# An antibody Fv against a bacterial DUF3343 domain-containing protein

Target sequence: MESNVLYLFKNTRAVILAQKSIIKLNLKCLIIPVPRTISSECGMCIETKKSNEELIDKTLDELGIYYHKK

Starting Fv, heavy and light chains: VH: QVHLVQSGSELKKPGASVKVSCKASGYTSTIFIIKWVRQAPGQGLEWMGWIMPKYRISAYAQGFTGRFVFSLDTSVDTAFLEISSLKTEDTGIYYCATRIEVPDPDDPGKIKLSSVWGRGTLVTVSS VL: QSVLTQPPSASGTPGQSVNISCSGSSSNIGEIYVYWYQQLPGTAPKLLIYRNDERASGVPDRFSGSKSDTSASLAISGLRSEDEADYYCATYDFEQGTALFGGGTKLTVL

This is the structural model for those sequences.
């Protein structure tokens, strides 16, 4: 079973910016609520397949969008 | 170590084309992105865009989506910038650049970024 | 024409401190990391500061970066004659969908 990776951001605007960048790469991703096991605060994150991790990481790094992965 | 070696100066007439090369050497497997930057004489820096060699994906900055094409050789060790239908306004120095990770000399367990730039290629477009 | 506004010039004497500002907007500096580049005369640029305030490898600690709201600043303390160069801020603008350099600041050390 292929695992997924979660991308967490400082705010909802950053989630939207990251999603737009990922869509431009023709990659699929989901915006989901941040799991309670990660944060007690309400928020959204991006879930995607592990196979997309490198391209997304390098793209977000190039754009200068702050993120954490889980 | 990573090094970027650019092709030599070019003198062209308006309407011609030019192809600038940027050959990577050293630990080239660590190069994920090659960026292109233009600097007109006496002017500031302009991001032209970038190419990701592994994925062969390019992005062009605003103003560089027409006559400018980024490409790679079959080995992906050399990136190219091609400019078609040259105009005198294309005169300038064209740099290729990448970022690399290096150990922090004050804390070897931590990683810092550094940049690697080619020396630039002067393209002169004159009638 | 630059979306990122820098003073065209700055100056100081050896040993002084200088700040170089970079004014942007909520579509760039307000949400995106800021980078600073140094270009010595006749040479290619090099990265000085990344992710707002991290010094690139080999950059002395007298160089520092900061940002507040939609503006960023590069500070150079203990100014030396070899600091005479052009300095550029850079970031990504998500409304234009493009990376940007500021217009650049020519620093003169008198």
């Amino acid at each position: 079973m292929e695992s997924n990776v979660l991308y967490l951001f400082k705010n909802t605007r950053a989630v939207i910016l990251a999603q737009k960048s990922i869509i431009k790469l023709n990659l699929k991703c989901l915006i989901i609520p941040v799991p309670r096991t990660i944060s007690s605060e309400c928020g959204m994150c991006i879930e995607t397949k592990k196979s997309n991790e490198e391209l997304i990481d390098k793209t977000l790094d190039e754009l200068g969008i702050y993120y954490h992965k889980k | 170590q990573v090094h970027l070696v650019q092709s030599g100066s070019e003198l062209k007439k308006p309407g011609a084309s030019v192809k600038v090369s940027c050959k990577a050497s050293g630990y080239t497997s660590t190069i994920f992105i090659i960026k292109w930057v233009r600097q007109a004489p006496g002017q500031g820096l302009e991001w032209m865009g970038w190419i990701m060699p592994k994925y062969r994906i390019s992005a062009y900055a605003q103003g560089f989506t027409g006559r400018f094409v980024f490409s790679l050789d079959t080995s992906v060790d050399t990136a190219f910038l091609e400019i078609s239908s040259l105009k005198t306004e294309d005169t300038g120095i064209y740099y290729c650049a990448t970022r690399i990770e290096v150990p922090d000399p004050d804390d070897p367990g931590k990683i810092k970024l550094s940049s690697v730039w080619g020396r630039g290629t002067l393209v002169t477009v004159s009638s | 024409q630059s979306v990122l506004t820098q003073p065209p010039s700055a100056s100081g004497t050896p040993g002084q401190s200088v700040n170089i500002s970079c004014s942007g907007s909520s579509s760039n500096i307000g949400e995106i990391y800021v980078y600073w580049y140094q270009q010595l005369p006749g040479t290619a640029p090099k990265l000085l500061i990344y992710r707002n305030d991290e010094r690139a490898s080999g950059v002395p600690d007298r160089f520092s970066g900061s940002k507040s709201d939609t503006s960023a600043s590069l500070a150079i303390s203990g100014l030396r004659s070899e600091d005479e160069a052009d300095y550029y801020c850079a970031t990504y603008d998500f409304e234009q969908g493009t990376a940007l350099f500021g217009g650049g600041t020519k620093l003169t050390v008198l």

The site was mostly helical. The heavy chain met target L25 and the stretch from E54 to E62, while the light chain met R13, L17 and the L63–Y66 segment. Numbering runs sequentially along each chain, and residues not labelled heavy or light are the target's. All structures and effects on binding described here were computed, not measured.

## The heavy and light CDR1 loops

Heavy F32→E ranked worse than the starting design. The phenylalanine had rested against E54, L55 and K58, whereas glutamate reached only K58. Its new salt bridge apparently did not repay the lost packing.

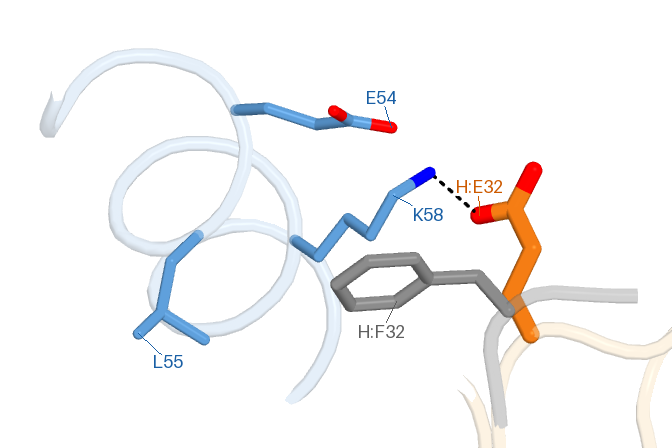
Heavy F32→E beside E54, L55 and K58, with the old side chain gray, the new one orange and target residues blue. Here and below, any dashes link polar atoms that lie close in one sampled model; the text follows the consensus of the predictions, so the two can differ.

Light I32→L was predicted to strengthen binding. Leucine kept the contact with G64 and added I65, while light E31 gained a hydrogen bond to N11. Branching farther from the backbone probably suited this nonpolar patch. The candidate became the current lead.

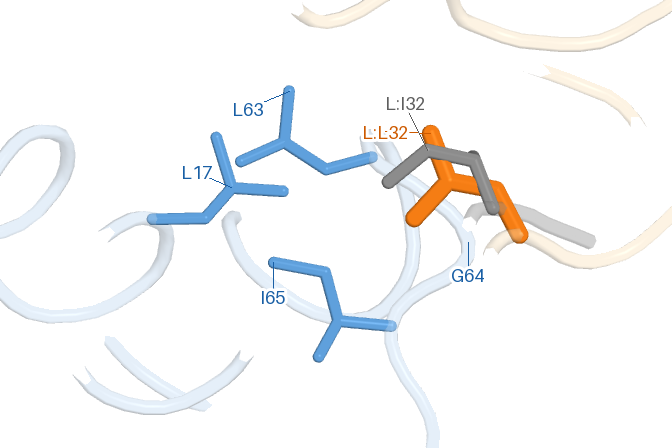
Light I32→L with L17, L63, G64 and I65.

With light Y33→R, computed binding went down. Arginine retained the backbone hydrogen bond to G64 and formed a salt bridge with D61, but gave up the tyrosine's packing on I65, which may have mattered more.

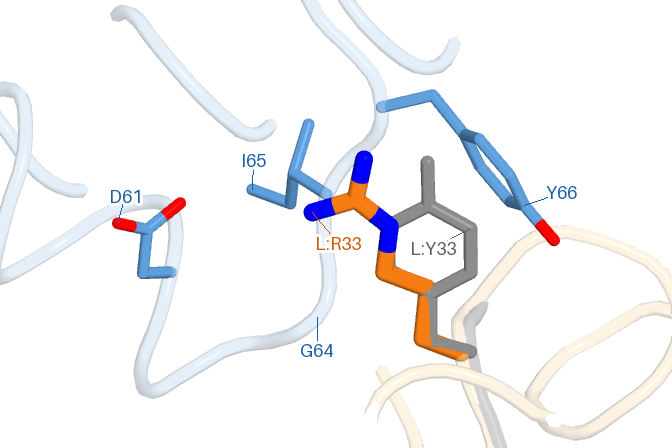
Light Y33→R with D61, G64, I65 and Y66.

Heavy K35→T was predicted to be very damaging. The lysine had lain against E62 and paired with its charge. Short, neutral threonine scarcely reached it, suggesting that this salt bridge was an anchor.

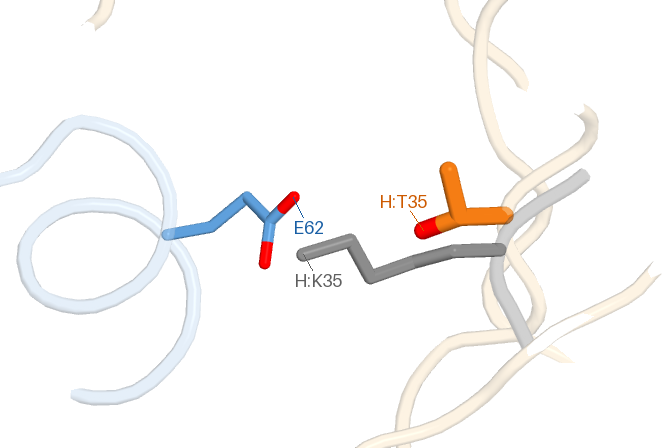
Heavy K35→T beside E62.

## Light CDR3 and the heavy-chain face

Light F94→L ranked far worse than the current lead. The ring had touched both R13 and L17, but leucine kept only L17. Losing R13 was a plausible cause, although several heavy-chain contacts also shifted.

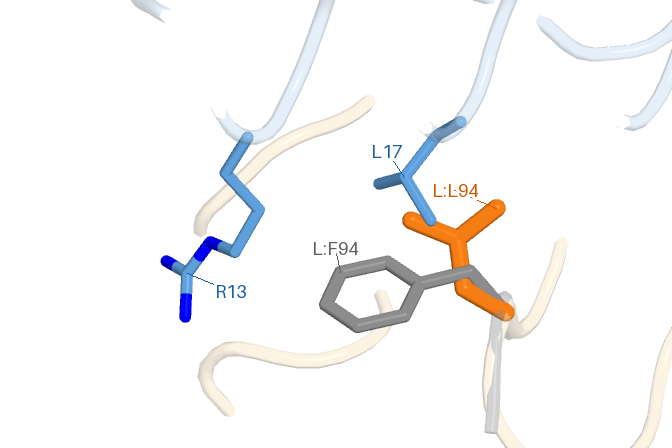
Light F94→L with R13 and L17.

Heavy I33→Y was predicted to be tolerated, leaving the ranking about the same. Tyrosine preserved the E62 contact, packed against K58 and hydrogen-bonded to its backbone. Heavy K35 stopped packing on E62, perhaps offsetting the gain, and the mutation was not kept.

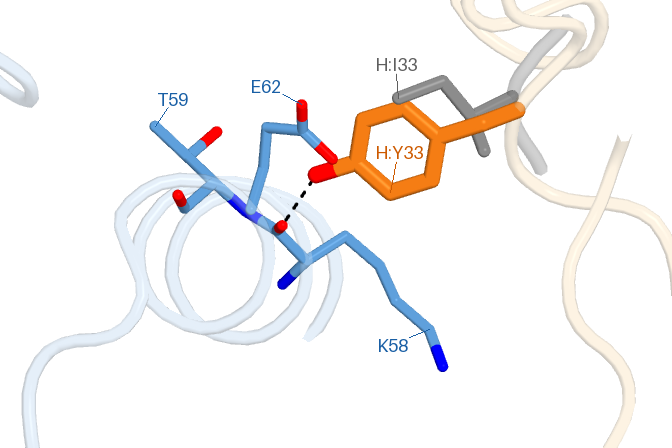
Heavy I33→Y with K58, T59 and E62.

Heavy Y55→I made the Fv less likely to bind, by the model. Isoleucine still met L55, but lost the tyrosine's packing and hydrogen bond with E54. A purely hydrophobic side chain seemed to do only part of the job.

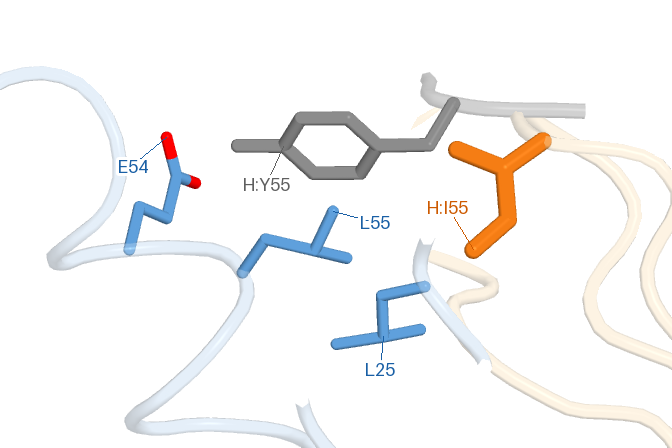
Heavy Y55→I with L25, E54 and L55.

Heavy M52→I was predicted to weaken binding. Methionine had fitted against L55 and K58, while isoleucine only grazed L25, L55 and T59. The shorter, branched side chain probably could not fill the same space.

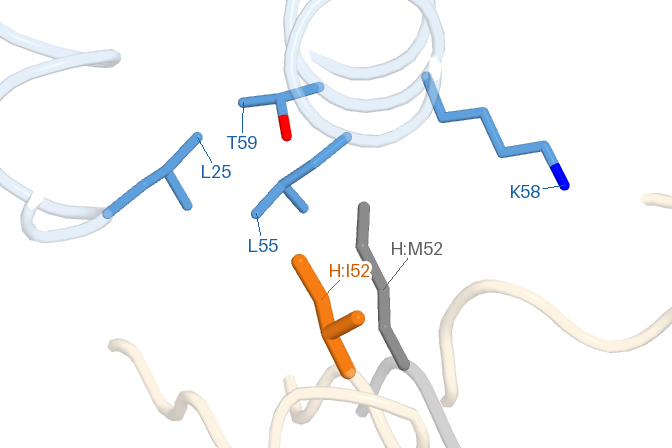
Heavy M52→I with L25, L55, K58 and T59.

## Light CDR1 near R13

Light S26→N left computed binding essentially unchanged and was not adopted. Serine had only brushed R13, and asparagine made no lasting contact, as might be expected at the rim of a site.

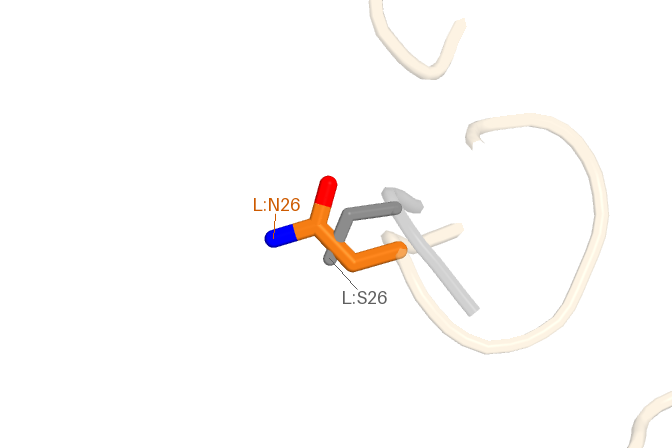
Light S26→N, with no target residue near enough to be drawn.

Light E31→L ranked better and became the current lead, alongside light I32→L. Leucine gave up the hydrogen bond to N11 but packed on A14 as well as R13. Light L32 now reached L17, and the light S26 backbone hydrogen-bonded to R13. These gains apparently outweighed the losses, which included the light R51 salt bridge to D61 and the light F94 contact with R13.

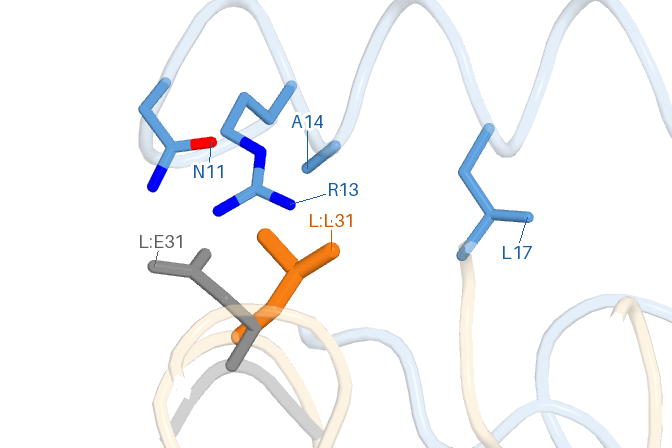
Light E31→L with N11, R13, A14 and L17.

## The patches around E54 and G64

Heavy K54→H made the candidate far less likely to bind, by the model. Lysine had formed a salt bridge with E54, which a shorter, mostly neutral histidine would struggle to replace. No reliable pose emerged, so that explanation remained tentative.

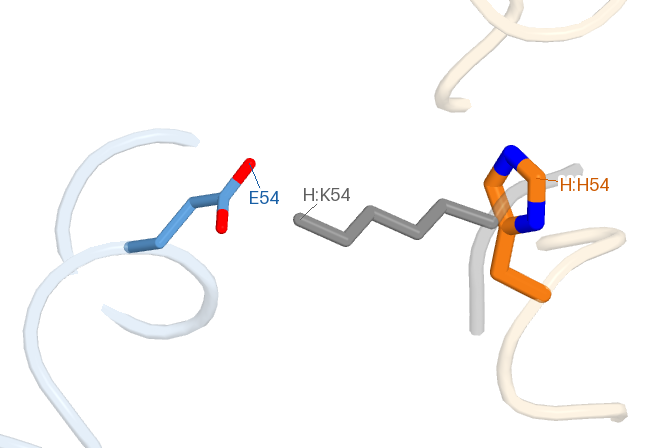
Heavy K54→H beside E54.

Light Y33→R, now made on the current lead with both leucines, again ranked worse. The G64 backbone bond and the Y66 contact survived, but I65 packing was lost once more, and this time no salt bridge to D61 formed.

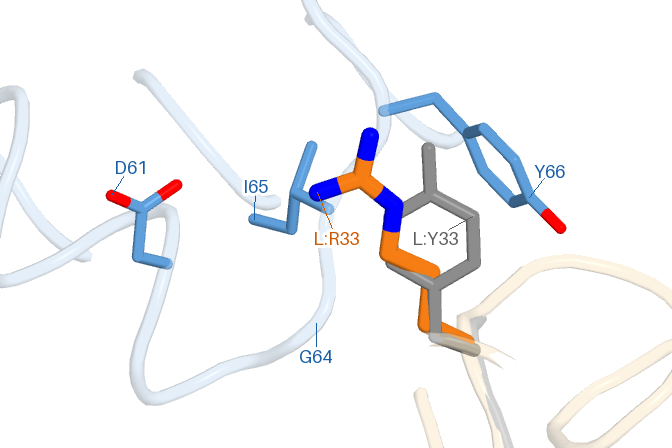
Light Y33→R with D61, G64, I65 and Y66.

Computed binding went down with heavy Y55→T. Like isoleucine, threonine held on to L55 but made no hydrogen bond to E54. Its hydroxyl presumably sat too close to the backbone to stand in for the tyrosine's.

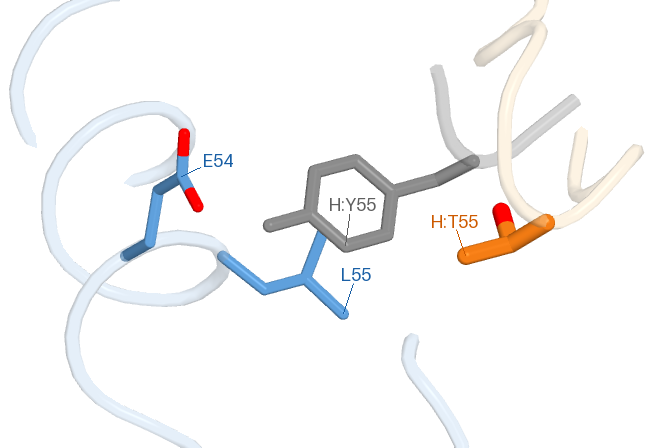
Heavy Y55→T with E54 and L55.

Heavy Y55→E was predicted to weaken binding sharply. The L55 contact persisted and the E54 hydrogen bond disappeared, as with the other replacements. Placing a negative charge near E54 may have added repulsion to that loss.

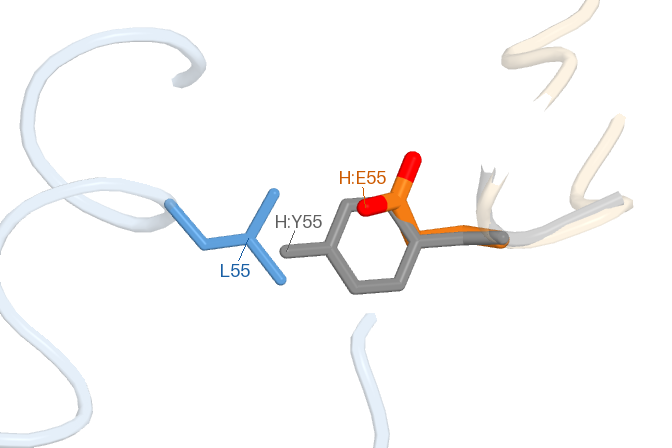
Heavy Y55→E beside L55, with the old binder laid onto the new pose.

Light L32→D ranked far worse. Leucine had nestled among L17, G64 and I65, where a carboxylate would probably lose water without finding a partner. The candidate's pose was too uncertain to confirm this.

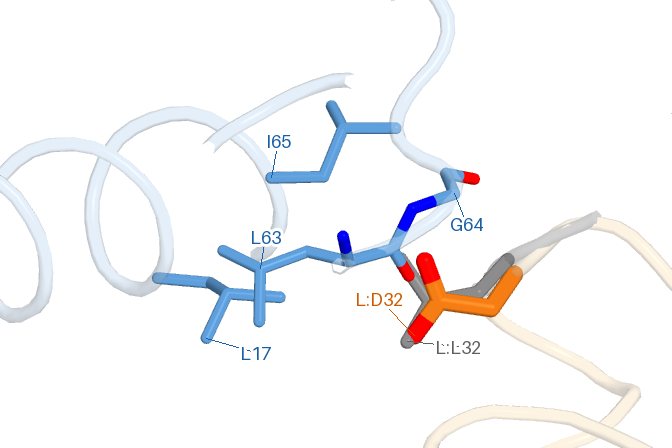
Light L32→D with L17, L63, G64 and I65, the variant laid onto the earlier design's pose.

Light Y33→V was predicted to be highly damaging. Valine kept the G64 backbone bond and touched Y66 but, like arginine, missed I65. Several heavy-chain contacts loosened too. The broad ring seemed to supply packing that neither substitute could.

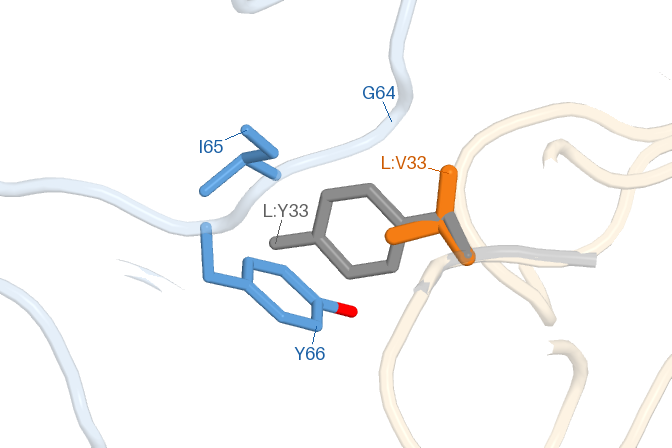
Light Y33→V with G64, I65 and Y66.

## Light CDR3 and CDR2

With light F94→D, computed binding went up, and the candidate became the current lead. Phenylalanine had by then been resting on I16 and L17. Aspartate gave up I16, kept L17 and formed salt bridges with R13 and K20. Leucine had engaged neither basic residue on the earlier lead, so charge pairing probably explained the different outcomes.

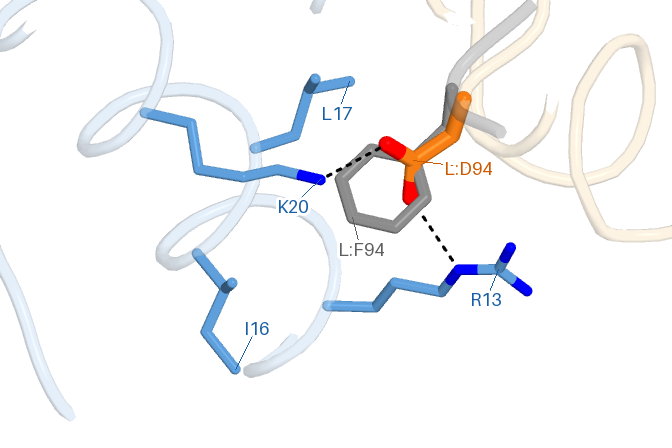
Light F94→D with R13, I16, L17 and K20.

Light R51→M ranked worse and was dropped. Arginine had made only glancing contact with D61, and methionine had no stable partner. Heavy K35 also lost its packing on E62. The contacts did not clearly explain the result, though longer-range attraction to D61 may have contributed.

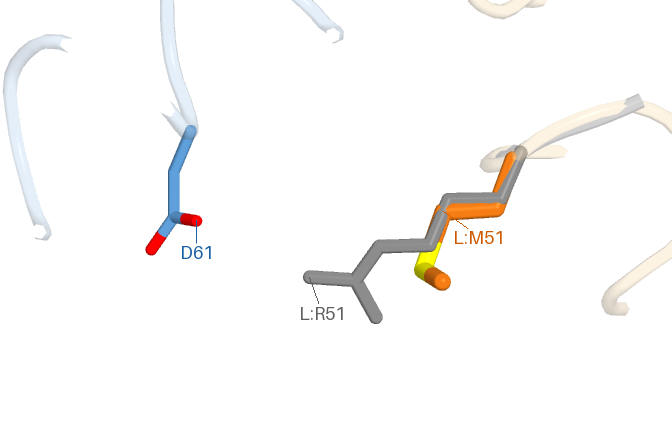
Light R51→M beside D61.

## The whole interface

The best design carried light E31→L/I32→L/F94→D with an unchanged heavy chain. It ranked far better than the start, and its predicted interface was confident.

Final Fv: VH: QVHLVQSGSELKKPGASVKVSCKASGYTSTIFIIKWVRQAPGQGLEWMGWIMPKYRISAYAQGFTGRFVFSLDTSVDTAFLEISSLKTEDTGIYYCATRIEVPDPDDPGKIKLSSVWGRGTLVTVSS VL: QSVLTQPPSASGTPGQSVNISCSGSSSNIGLLYVYWYQQLPGTAPKLLIYRNDERASGVPDRFSGSKSDTSASLAISGLRSEDEADYYCATYDDEQGTALFGGGTKLTVL

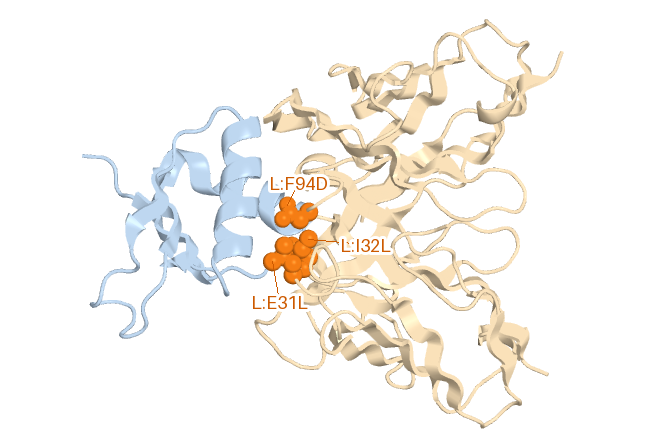
The whole final complex, with the target pale blue, the binder pale orange and the side chains that differ from the start as orange spheres.

On the heavy side, the predictions favored long, positive side chains facing the target's glutamates: heavy K35 at E62, which heavy R99 also bridged, and heavy K54 at E54. Around them, they favored the ring of heavy F32, flexible heavy M52 against K58, and heavy Y55, which both packed on L55 and hydrogen-bonded to E54. Heavy position 33 accepted isoleucine or tyrosine.

On the light side, they favored leucines at 31 and 32 to cover R13, A14, L17 and I65, tyrosine at 33 along G64–Y66, arginine at 51 near D61, and aspartate at 94 to pair with R13 and K20.

The changes to avoid, by the model, were shortening or neutralizing the two heavy lysines, replacing the rings at heavy 32, heavy 55 or light 33, and putting isoleucine at heavy 52 or leucine at light 94. An added acid was favored where it met both R13 and K20, but not near E54 or in the nonpolar patch between L17 and I65.